A nanobody against a BlaI/MecI/CopY family transcriptional regulator

The nanobody covers a patch of this BlaI/MecI/CopY family transcriptional regulator where a helix lies beside a set of strands. The surface mixes aromatic rings, a proline and a leucine with the positive charges of lysine and arginine.

Target sequence: MKKTALTKSESEVMYLLWHTDRALSAAEMVALSPQKTWKDSYIHLMVNSLLKKGMITPAGFVKTLRNYARTFAPCMTEEEYAQLQLRDTTIQDPALVAPFLSAMIDTADDPASMIDELIAMLQKKREKLAAKKQT

Starting nanobody: QVKLQESGGGLVQPGGSLRLSCASSVPNVILYPVGWYRQAPGKQRELVAGIDRNGSAVYADSVKGRFTISRDDAKNTVFLQMNSLTTEDTAVYYCNADIRYRGSVGEYWGQGTQVTVSS

Here is the predicted structure of the unmutated complex.
Amino acid sequence: MKKTALTKSESEVMYLLWHTDRALSAAEMVALSPQKTWKDSYIHLMVNSLLKKGMITPAGFVKTLRNYARTFAPCMTEEEYAQLQLRDTTIQDPALVAPFLSAMIDTADDPASMIDELIAMLQKKREKLAAKKQT
Amino acid sequence: QVKLQESGGGLVQPGGSLRLSCASSVPNVILYPVGWYRQAPGKQRELVAGIDRNGSAVYADSVKGRFTISRDDAKNTVFLQMNSLTTEDTAVYYCNADIRYRGSVGEYWGQGTQVTVSS
Repeated sequence: MKKTALTKSESEVMYLLWHTDRALSAAEMVALSPQKTWKDSYIHLMVNSLLKKGMITPAGFVKTLRNYARTFAPCMTEEEYAQLQLRDTTIQDPALVAPFLSAMIDTADDPASMIDELIAMLQKKREKLAAKKQT
Repeated sequence: QVKLQESGGGLVQPGGSLRLSCASSVPNVILYPVGWYRQAPGKQRELVAGIDRNGSAVYADSVKGRFTISRDDAKNTVFLQMNSLTTEDTAVYYCNADIRYRGSVGEYWGQGTQVTVSS
């Protein structure tokens, strides 16, 4: 499978879709992105781009004030996308994971926030693994 | 090339029924959201009924309880059963599919079929 390159704005839309329990319309993507840096009018260009890149697919309809709007859902999970990105990097050696994460933290805009998110994610994974061993 | 073809329109008396069909050149069109829209003279096109990729249906308030959208997987066809028709249902009815297939991406429309409800 080939790596799919997303712009910063496209990645923001995908993050929203991956962390929402339902398919969203373009208007809902705008409304649920309060800290966005892109203009509302760009949403349709981004939706079309994500469709062509195979990141989202049409899903259904949602009622609006006047009529219904088309909705879209991700074609793959966030984890599946991350796995595709990792297959295309040199960081497939487990011994390189820690140095790589350290470098990412050092270059982050908000390193403390990044560290907190990583700690939370790692704790959830450890709990999941402990639960599987008890079964 | 994606092509949608409506059929089943015609002239009917008030209180009558019609069944519209939407055939597609795209295999398994039922995997995508499909909608029936209508446009009466001087009005904007409006969604009448939609069926999502999971088979769940939505309806405009003006037709709820009278119209039923359905699909037949074996025939790759979407239907609109229209019962208890009134003169206000007179319009051109369009099939629309929202497809992602072999580089064809986006909304596709049929050419429409005329429904006329008149005494």

All structures here are computer models, and the effects on binding are predicted from their interfaces rather than measured. Numbering runs sequentially along each chain, without an antibody scheme.

At the start, the binder's Pro33 in CDR1 lies on the target strand from Pro58 to Phe61, and its Leu47 and Val58 cover target Phe61 and Tyr68. Binder Asp61 forms a salt bridge with target Lys63. From CDR3, Asp98 and Glu107 both pair with target Arg70, while Val105 rests on target Leu51.

Step 1 is P33D+R100T+E107D. Binder Pro33 covers target Pro58, Ala59, Gly60 and Phe61, Arg100 leans on target Gly54, and Glu107 pairs with target Arg70. The variant comes out far behind in the prediction. It has no reliable placement on the target, though a charge pressed onto that largely nonpolar strand is a plausible cost.

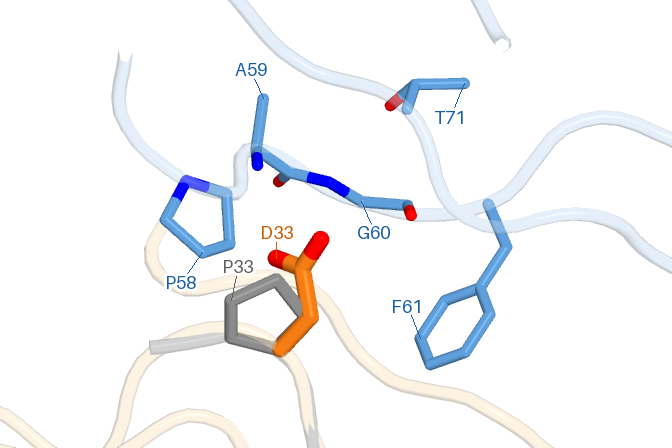
P33D is laid onto the earlier design's pose beside target Pro58 to Phe61, with the old side chain gray, the new one orange and target residues blue. Only one of the repeated predictions is pictured each time, with dashes for its possible hydrogen bonds; a bond that most other predictions lack is treated as absent in the text.

Step 2, V34A+I51G+D98L, changes Val34 and Ile51, which graze target Phe61, and Asp98, which meets target Pro58 and Arg70. This is predicted to destabilize the complex greatly, and no dependable pose emerges. Shrinking side chains that usually face the nanobody's core may loosen the fold, and leucine cannot keep the salt bridge.

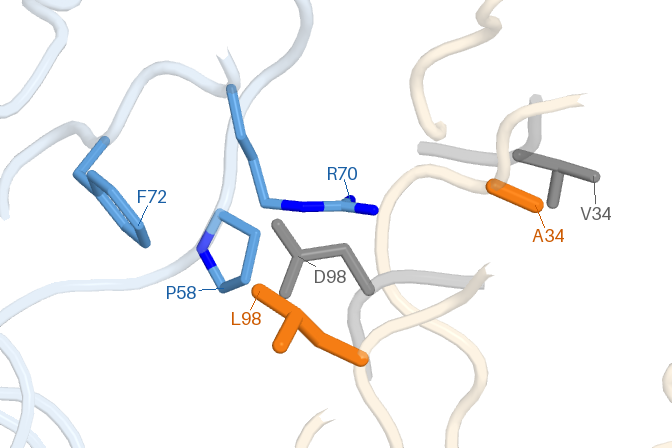
D98L and V34A are shown with target Pro58, Arg70 and Phe72.

In step 3, V58P+Y59F+E107R, the old Val58 sits on target Phe61 and Tyr68, Tyr59 brushes that same tyrosine, and Glu107 holds target Arg70. The modelled interaction gets much weaker, with the pose unresolved. Arginine facing arginine probably repels, and proline could distort the binder's strand.

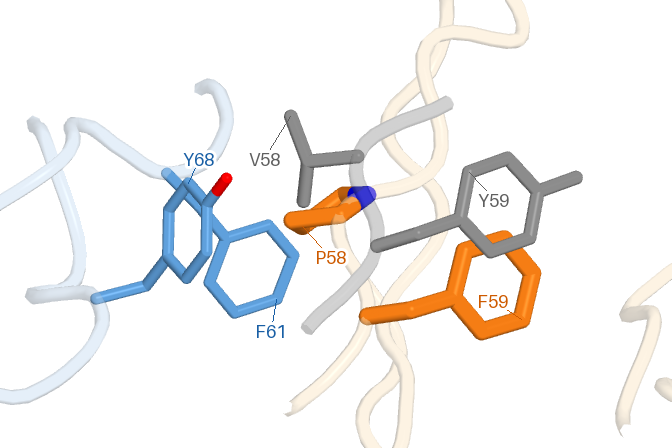
V58P and Y59F appear beside target Phe61 and Tyr68.

Step 4 is V34L+G106K. Val34 has only a glancing contact with target Phe61, and Gly106 has no steady partner. The pair comes out behind in the prediction, so the starting design is still the running best. Without a trustworthy pose, the contacts offer no explanation.

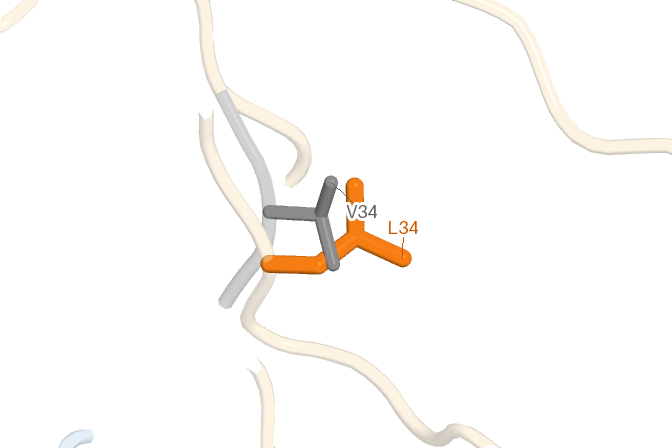
V34L is shown with no target residue near enough to draw.

Step 5, Y32H+P33T+G106N, replaces the proline on the target strand along with Tyr32 and Gly106, neither of which touches the target consistently. It is predicted to stabilize the complex and becomes the running best. His32 now rests on target Pro58, as does binder Val105, while Thr33 covers target Gly60 and Phe61 and Asn106 just reaches target Lys52. Binder Arg53 gives up its packing and backbone hydrogen bond to target Ala59, and Arg100 leaves target Gly54. Better enclosure of Pro58 may outweigh those losses, though no single swap can take the credit.

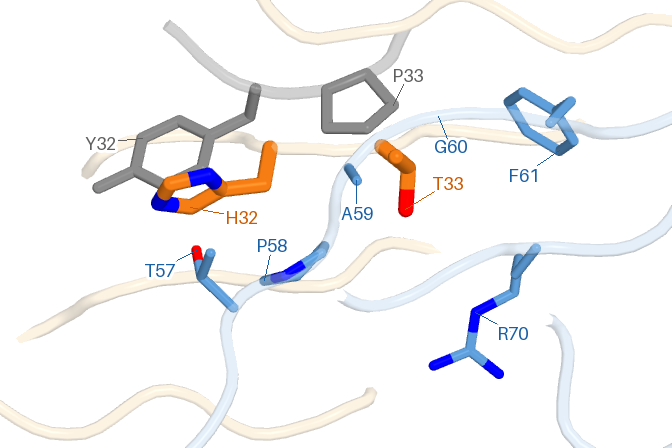
P33T and Y32H are shown against target Thr57 to Phe61 and Arg70.

Step 6 is Y59P+S104R, at residues that lightly touch target Tyr68 and Lys52 respectively. The prediction puts it far behind the running best. No pose is reliable, but proline would remove a backbone hydrogen-bond donor, and arginine would bring positive charge near a lysine.

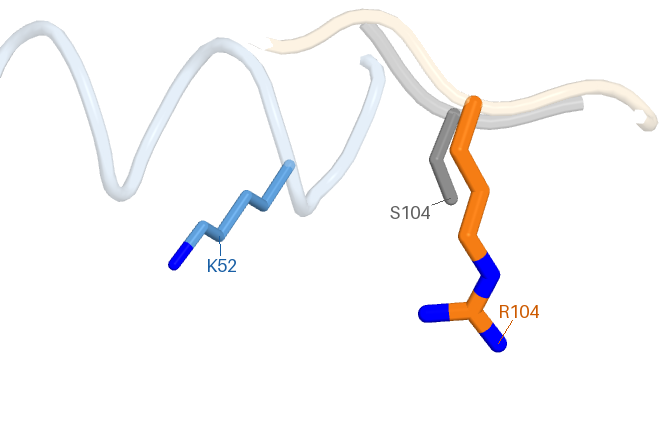
S104R appears next to target Lys52.

Step 7 is T33L+V105L+N106G. Thr33 lies on target Gly60 and Phe61, Val105 on target Leu51 and Pro58, and Asn106 at the edge of target Lys52. The modelled interaction gets weaker. Yet Leu33 adds contacts with target Pro58 and Arg70, and Leu105 keeps its packing and gains a backbone hydrogen bond to Lys52, while Gly106 loses touch. The contacts do not readily explain this; leucine may simply fit less comfortably at position 33.

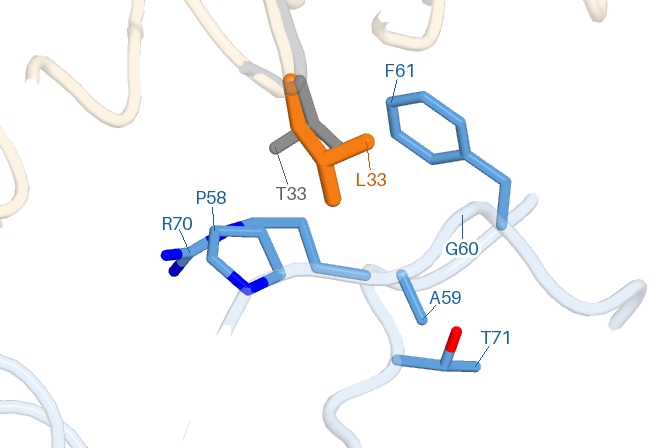
T33L is shown with target Pro58 to Phe61, Arg70 and Thr71.

Step 8, R100E+S104T, changes Arg100, now without a steady partner, and Ser104, which skims target Lys52. It comes out ahead in the prediction, and both swaps are carried forward. Thr104 settles against Lys52, the Val105 backbone hydrogen-bonds to that lysine's backbone, and Glu107 gains a hydrogen bond to target Asn48. CDR3 thus seems better seated along the helix. Glu100 makes no steady contact, although its negative charge may suit this basic surface from a distance.

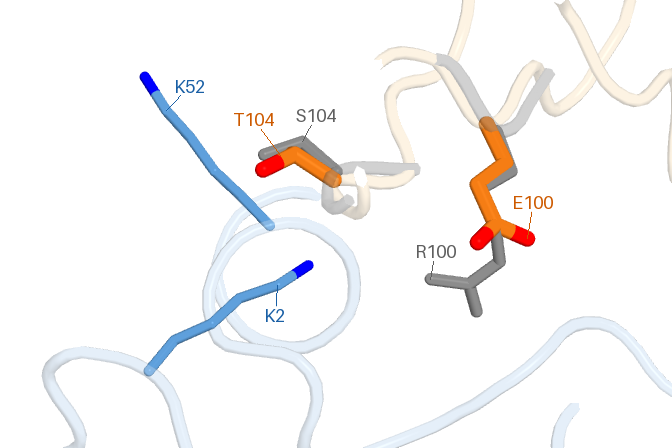
S104T and R100E appear with target Lys2 and Lys52.

Step 9 is H32F+D98M+T104V. His32 and Asp98 both touch target Pro58, Asp98 also pairs with target Arg70, and Thr104 lies against target Lys52. The swaps are predicted to destabilize the complex. Phe32 stays on Pro58, Met98 reaches target Leu51, Pro58 and Arg70, and binder Thr33 and Asn96 gain hydrogen bonds to Arg70. However, a salt bridge is gone, Val104 disengages, and both hydrogen bonds from step 8 disappear. The new contacts apparently do not repay those losses.

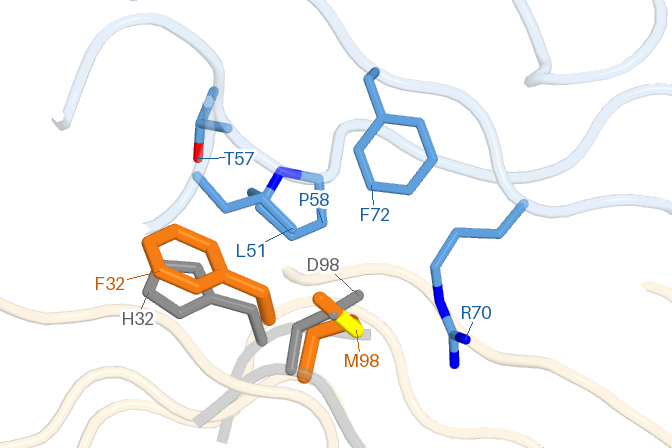
D98M and H32F are shown among target Leu51, Pro58, Arg70 and Phe72.

Step 10, G50R+I51L+Y59F, alters CDR2, where Gly50 and Ile51 graze target Phe61 and Tyr59 grazes target Tyr68. The modelled interaction gets far weaker, and the binder finds no convincing placement. There may be no room for arginine beside the Phe61 ring.

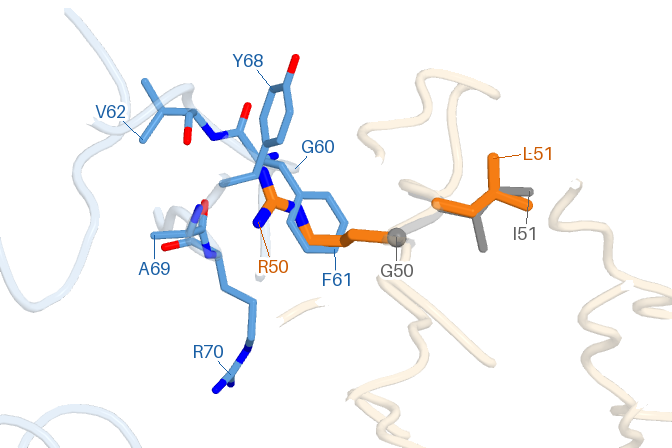
G50R and I51L are laid onto the earlier design's pose near target Phe61, Tyr68 and Arg70.

Step 11 is T33I+Y59L+T104N. The threonines rest on target Phe61 and Lys52 respectively, and Tyr59 just meets target Tyr68. A large destabilization is predicted. Ile33 spreads onto target Pro58, Ala59 and Arg70 and Leu59 keeps its light contact, but Asn104 lets go and the hydrogen bonds to target Lys52 and Asn48 vanish again. A loosened CDR3 is a likely contributor.

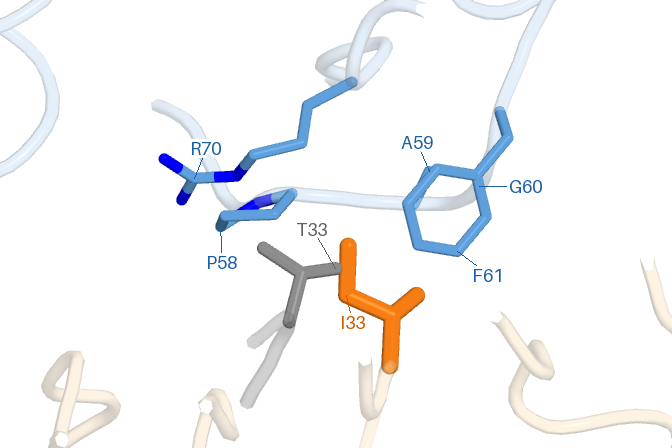
T33I appears against target Pro58 to Phe61 and Arg70.

Step 12, G50A+I51V, adds a carbon to one residue and takes one from its neighbour, both on the fringe of target Phe61. It falls far behind in the prediction and yields no dependable pose. Perhaps even a methyl at position 50 crowds the ring, or the core needs the full isoleucine; the pair cannot distinguish these.

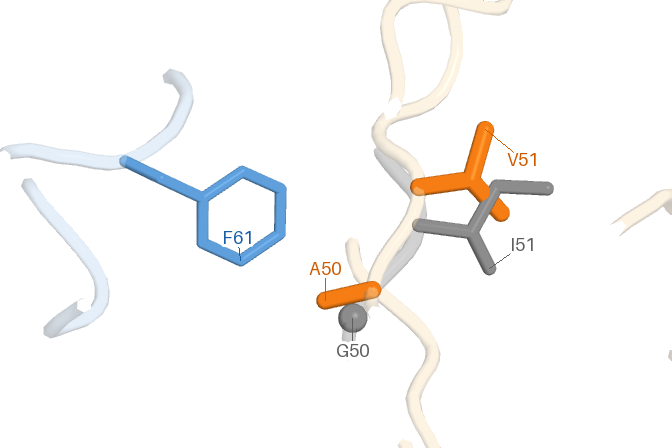
G50A and I51V are shown beside target Phe61.

Step 13 is N28D+L31F+V105I. Asn28 and Leu31 have no steady target contact, while Val105 touches target Pro58 and bonds through its backbone to target Lys52. The modelled interaction gets stronger, and all three swaps join the running best. Ile105 spans target Leu51 and Pro58, though the backbone bond is no longer seen. Fuller packing between helix and strand is the likeliest reason, but Asp28 and Phe31, still off the interface, could help indirectly.

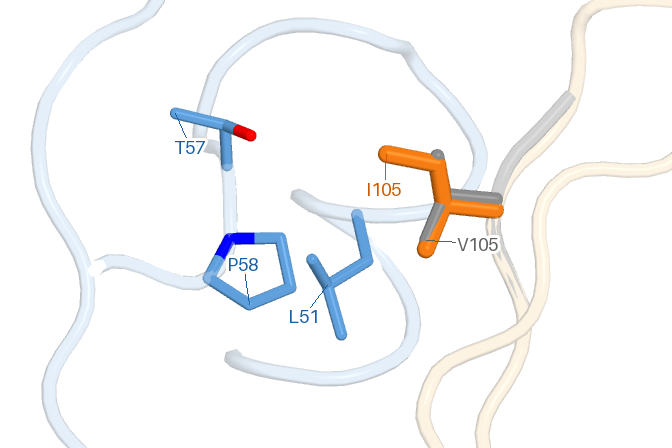
V105I appears with target Leu51, Thr57 and Pro58.

Step 14, T33P+T104S, restores two starting residues. Thr33 currently covers target Pro58, Gly60 and Phe61, and Thr104 leans on target Lys52. The reversal is predicted to destabilize the complex severely. Pro33 adds target Ala59, but Ser104 disengages, and binder His32, Ile105 and Glu107 lose target Pro58, Leu51 and Asn48 respectively. One or both threonines seem to help position their neighbours.

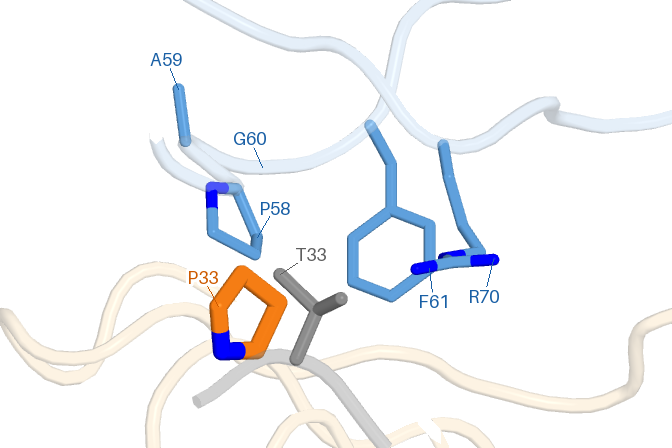
T33P is shown against target Pro58 to Phe61 and Arg70.

In step 15, G50Y+Y59L+T104Y, Gly50 and Tyr59 start in faint contact with target Phe61 and Tyr68 respectively, and Thr104 in firmer contact with target Lys52. This comes out far behind in the prediction. The pose is undetermined, but a bulky ring at position 50 could well collide with the target.

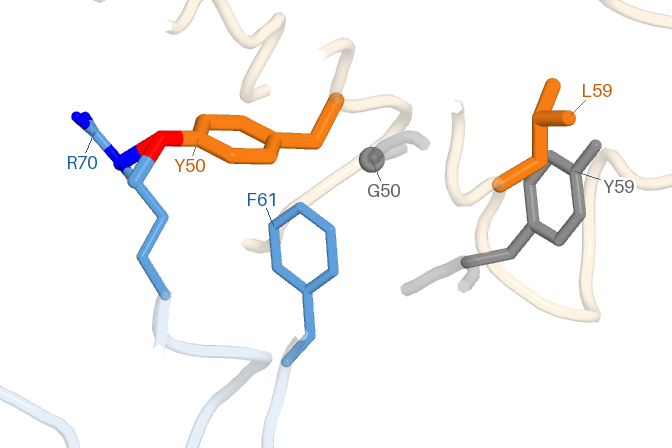
G50Y and Y59L appear with target Phe61 and Arg70.

Step 16 is V34I+Y59F+E107D. Val34 and Tyr59 brush target Phe61 and Tyr68 respectively, while Glu107 lies along target Arg70, pairs with its charge and hydrogen-bonds to target Asn48. The modelled interaction gets much weaker. The light contacts persist, but Asp107 keeps only the salt bridge. Being a methylene shorter, aspartate probably cannot serve both partners, though the other swaps may also cost something.

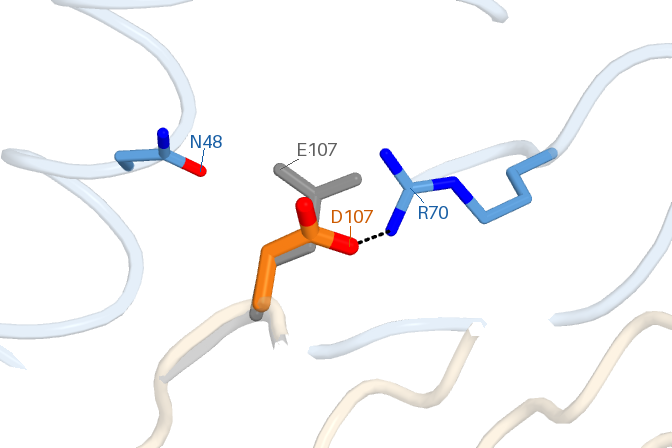
E107D is shown with target Asn48 and Arg70.

Step 17, V34N+T104S, changes the valine bordering target Phe61 and the threonine on target Lys52. It is predicted to destabilize the complex. Asn34 still grazes Phe61 and Ser104 hydrogen-bonds to the Lys52 backbone, but Glu107 loses target Asn48. The missing methyl may let CDR3 shift, and asparagine may sit poorly in the binder's core.

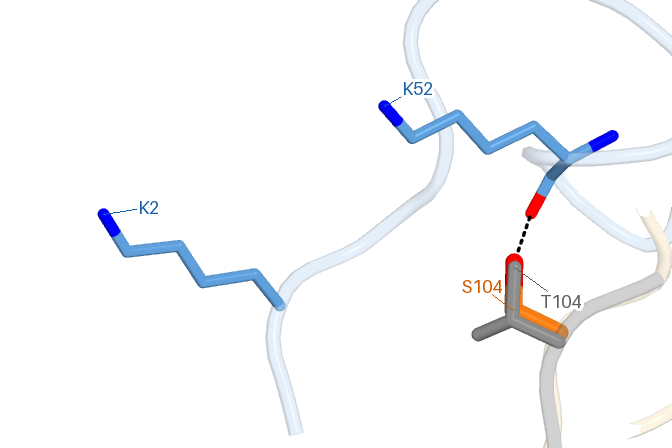
T104S appears near target Lys2 and Lys52.

Step 18 is H32L+N106W. His32 sits on target Pro58, and Asn106 only skims target Lys52. In the prediction, the variant ends up behind the running best. Leu32 keeps the proline contact and Trp106 presses against the lysine, so the contacts leave this result unexplained.

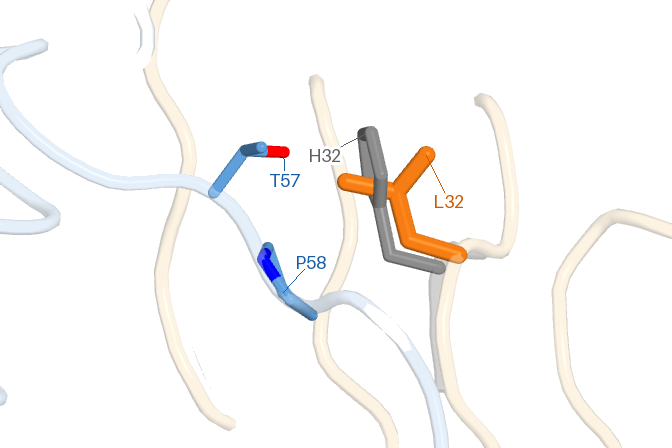
H32L is shown beside target Thr57 and Pro58.

The overall best is the design from step 13, carrying N28D+L31F+Y32H+P33T+R100E+S104T+V105I+G106N. It comes out far ahead of the start in the prediction, with an interface modelled at moderate confidence.

Final nanobody: QVKLQESGGGLVQPGGSLRLSCASSVPDVIFHTVGWYRQAPGKQRELVAGIDRNGSAVYADSVKGRFTISRDDAKNTVFLQMNSLTTEDTAVYYCNADIEYRGTINEYWGQGTQVTVSS

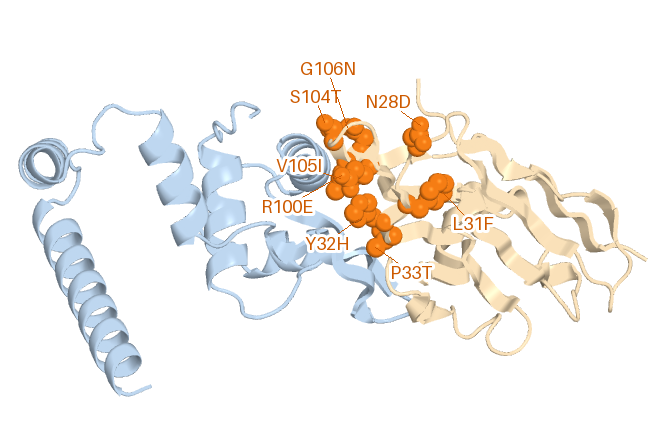
The whole final complex has the target in pale blue and the binder in pale orange, with side chains that differ from the start as orange spheres.

Because the swaps always came in groups, preferences at single positions remain inferences. On the target's strands, the predictions favor a binder with His32 on Pro58, a compact Thr33 across Pro58, Gly60 and Phe61, and nonpolar Leu47 and Val58 over Phe61 and Tyr68. Along the helix they favor beta-branched side chains, with Thr104 against target Lys52 and Ile105 bridging target Leu51 and Pro58. The target's positive charges are met by binder acids: Asp61 at Lys63, and Asp98 and Glu107 at Arg70, the glutamate being long enough to reach Asn48 as well.

The predictions disfavor designs that remove or shorten the acids at target Arg70, add positive charge to CDR3 near the helix, give binder Gly50 a side chain, or alter binder Val34, Ile51 or Tyr59, however slight their contacts look. Larger nonpolar residues at binder positions 33 and 98 touch more of the target but appear only in losing designs. What the predictions favor is close, modest packing on the strands, with the salt bridges intact and CDR3 seated against the helix.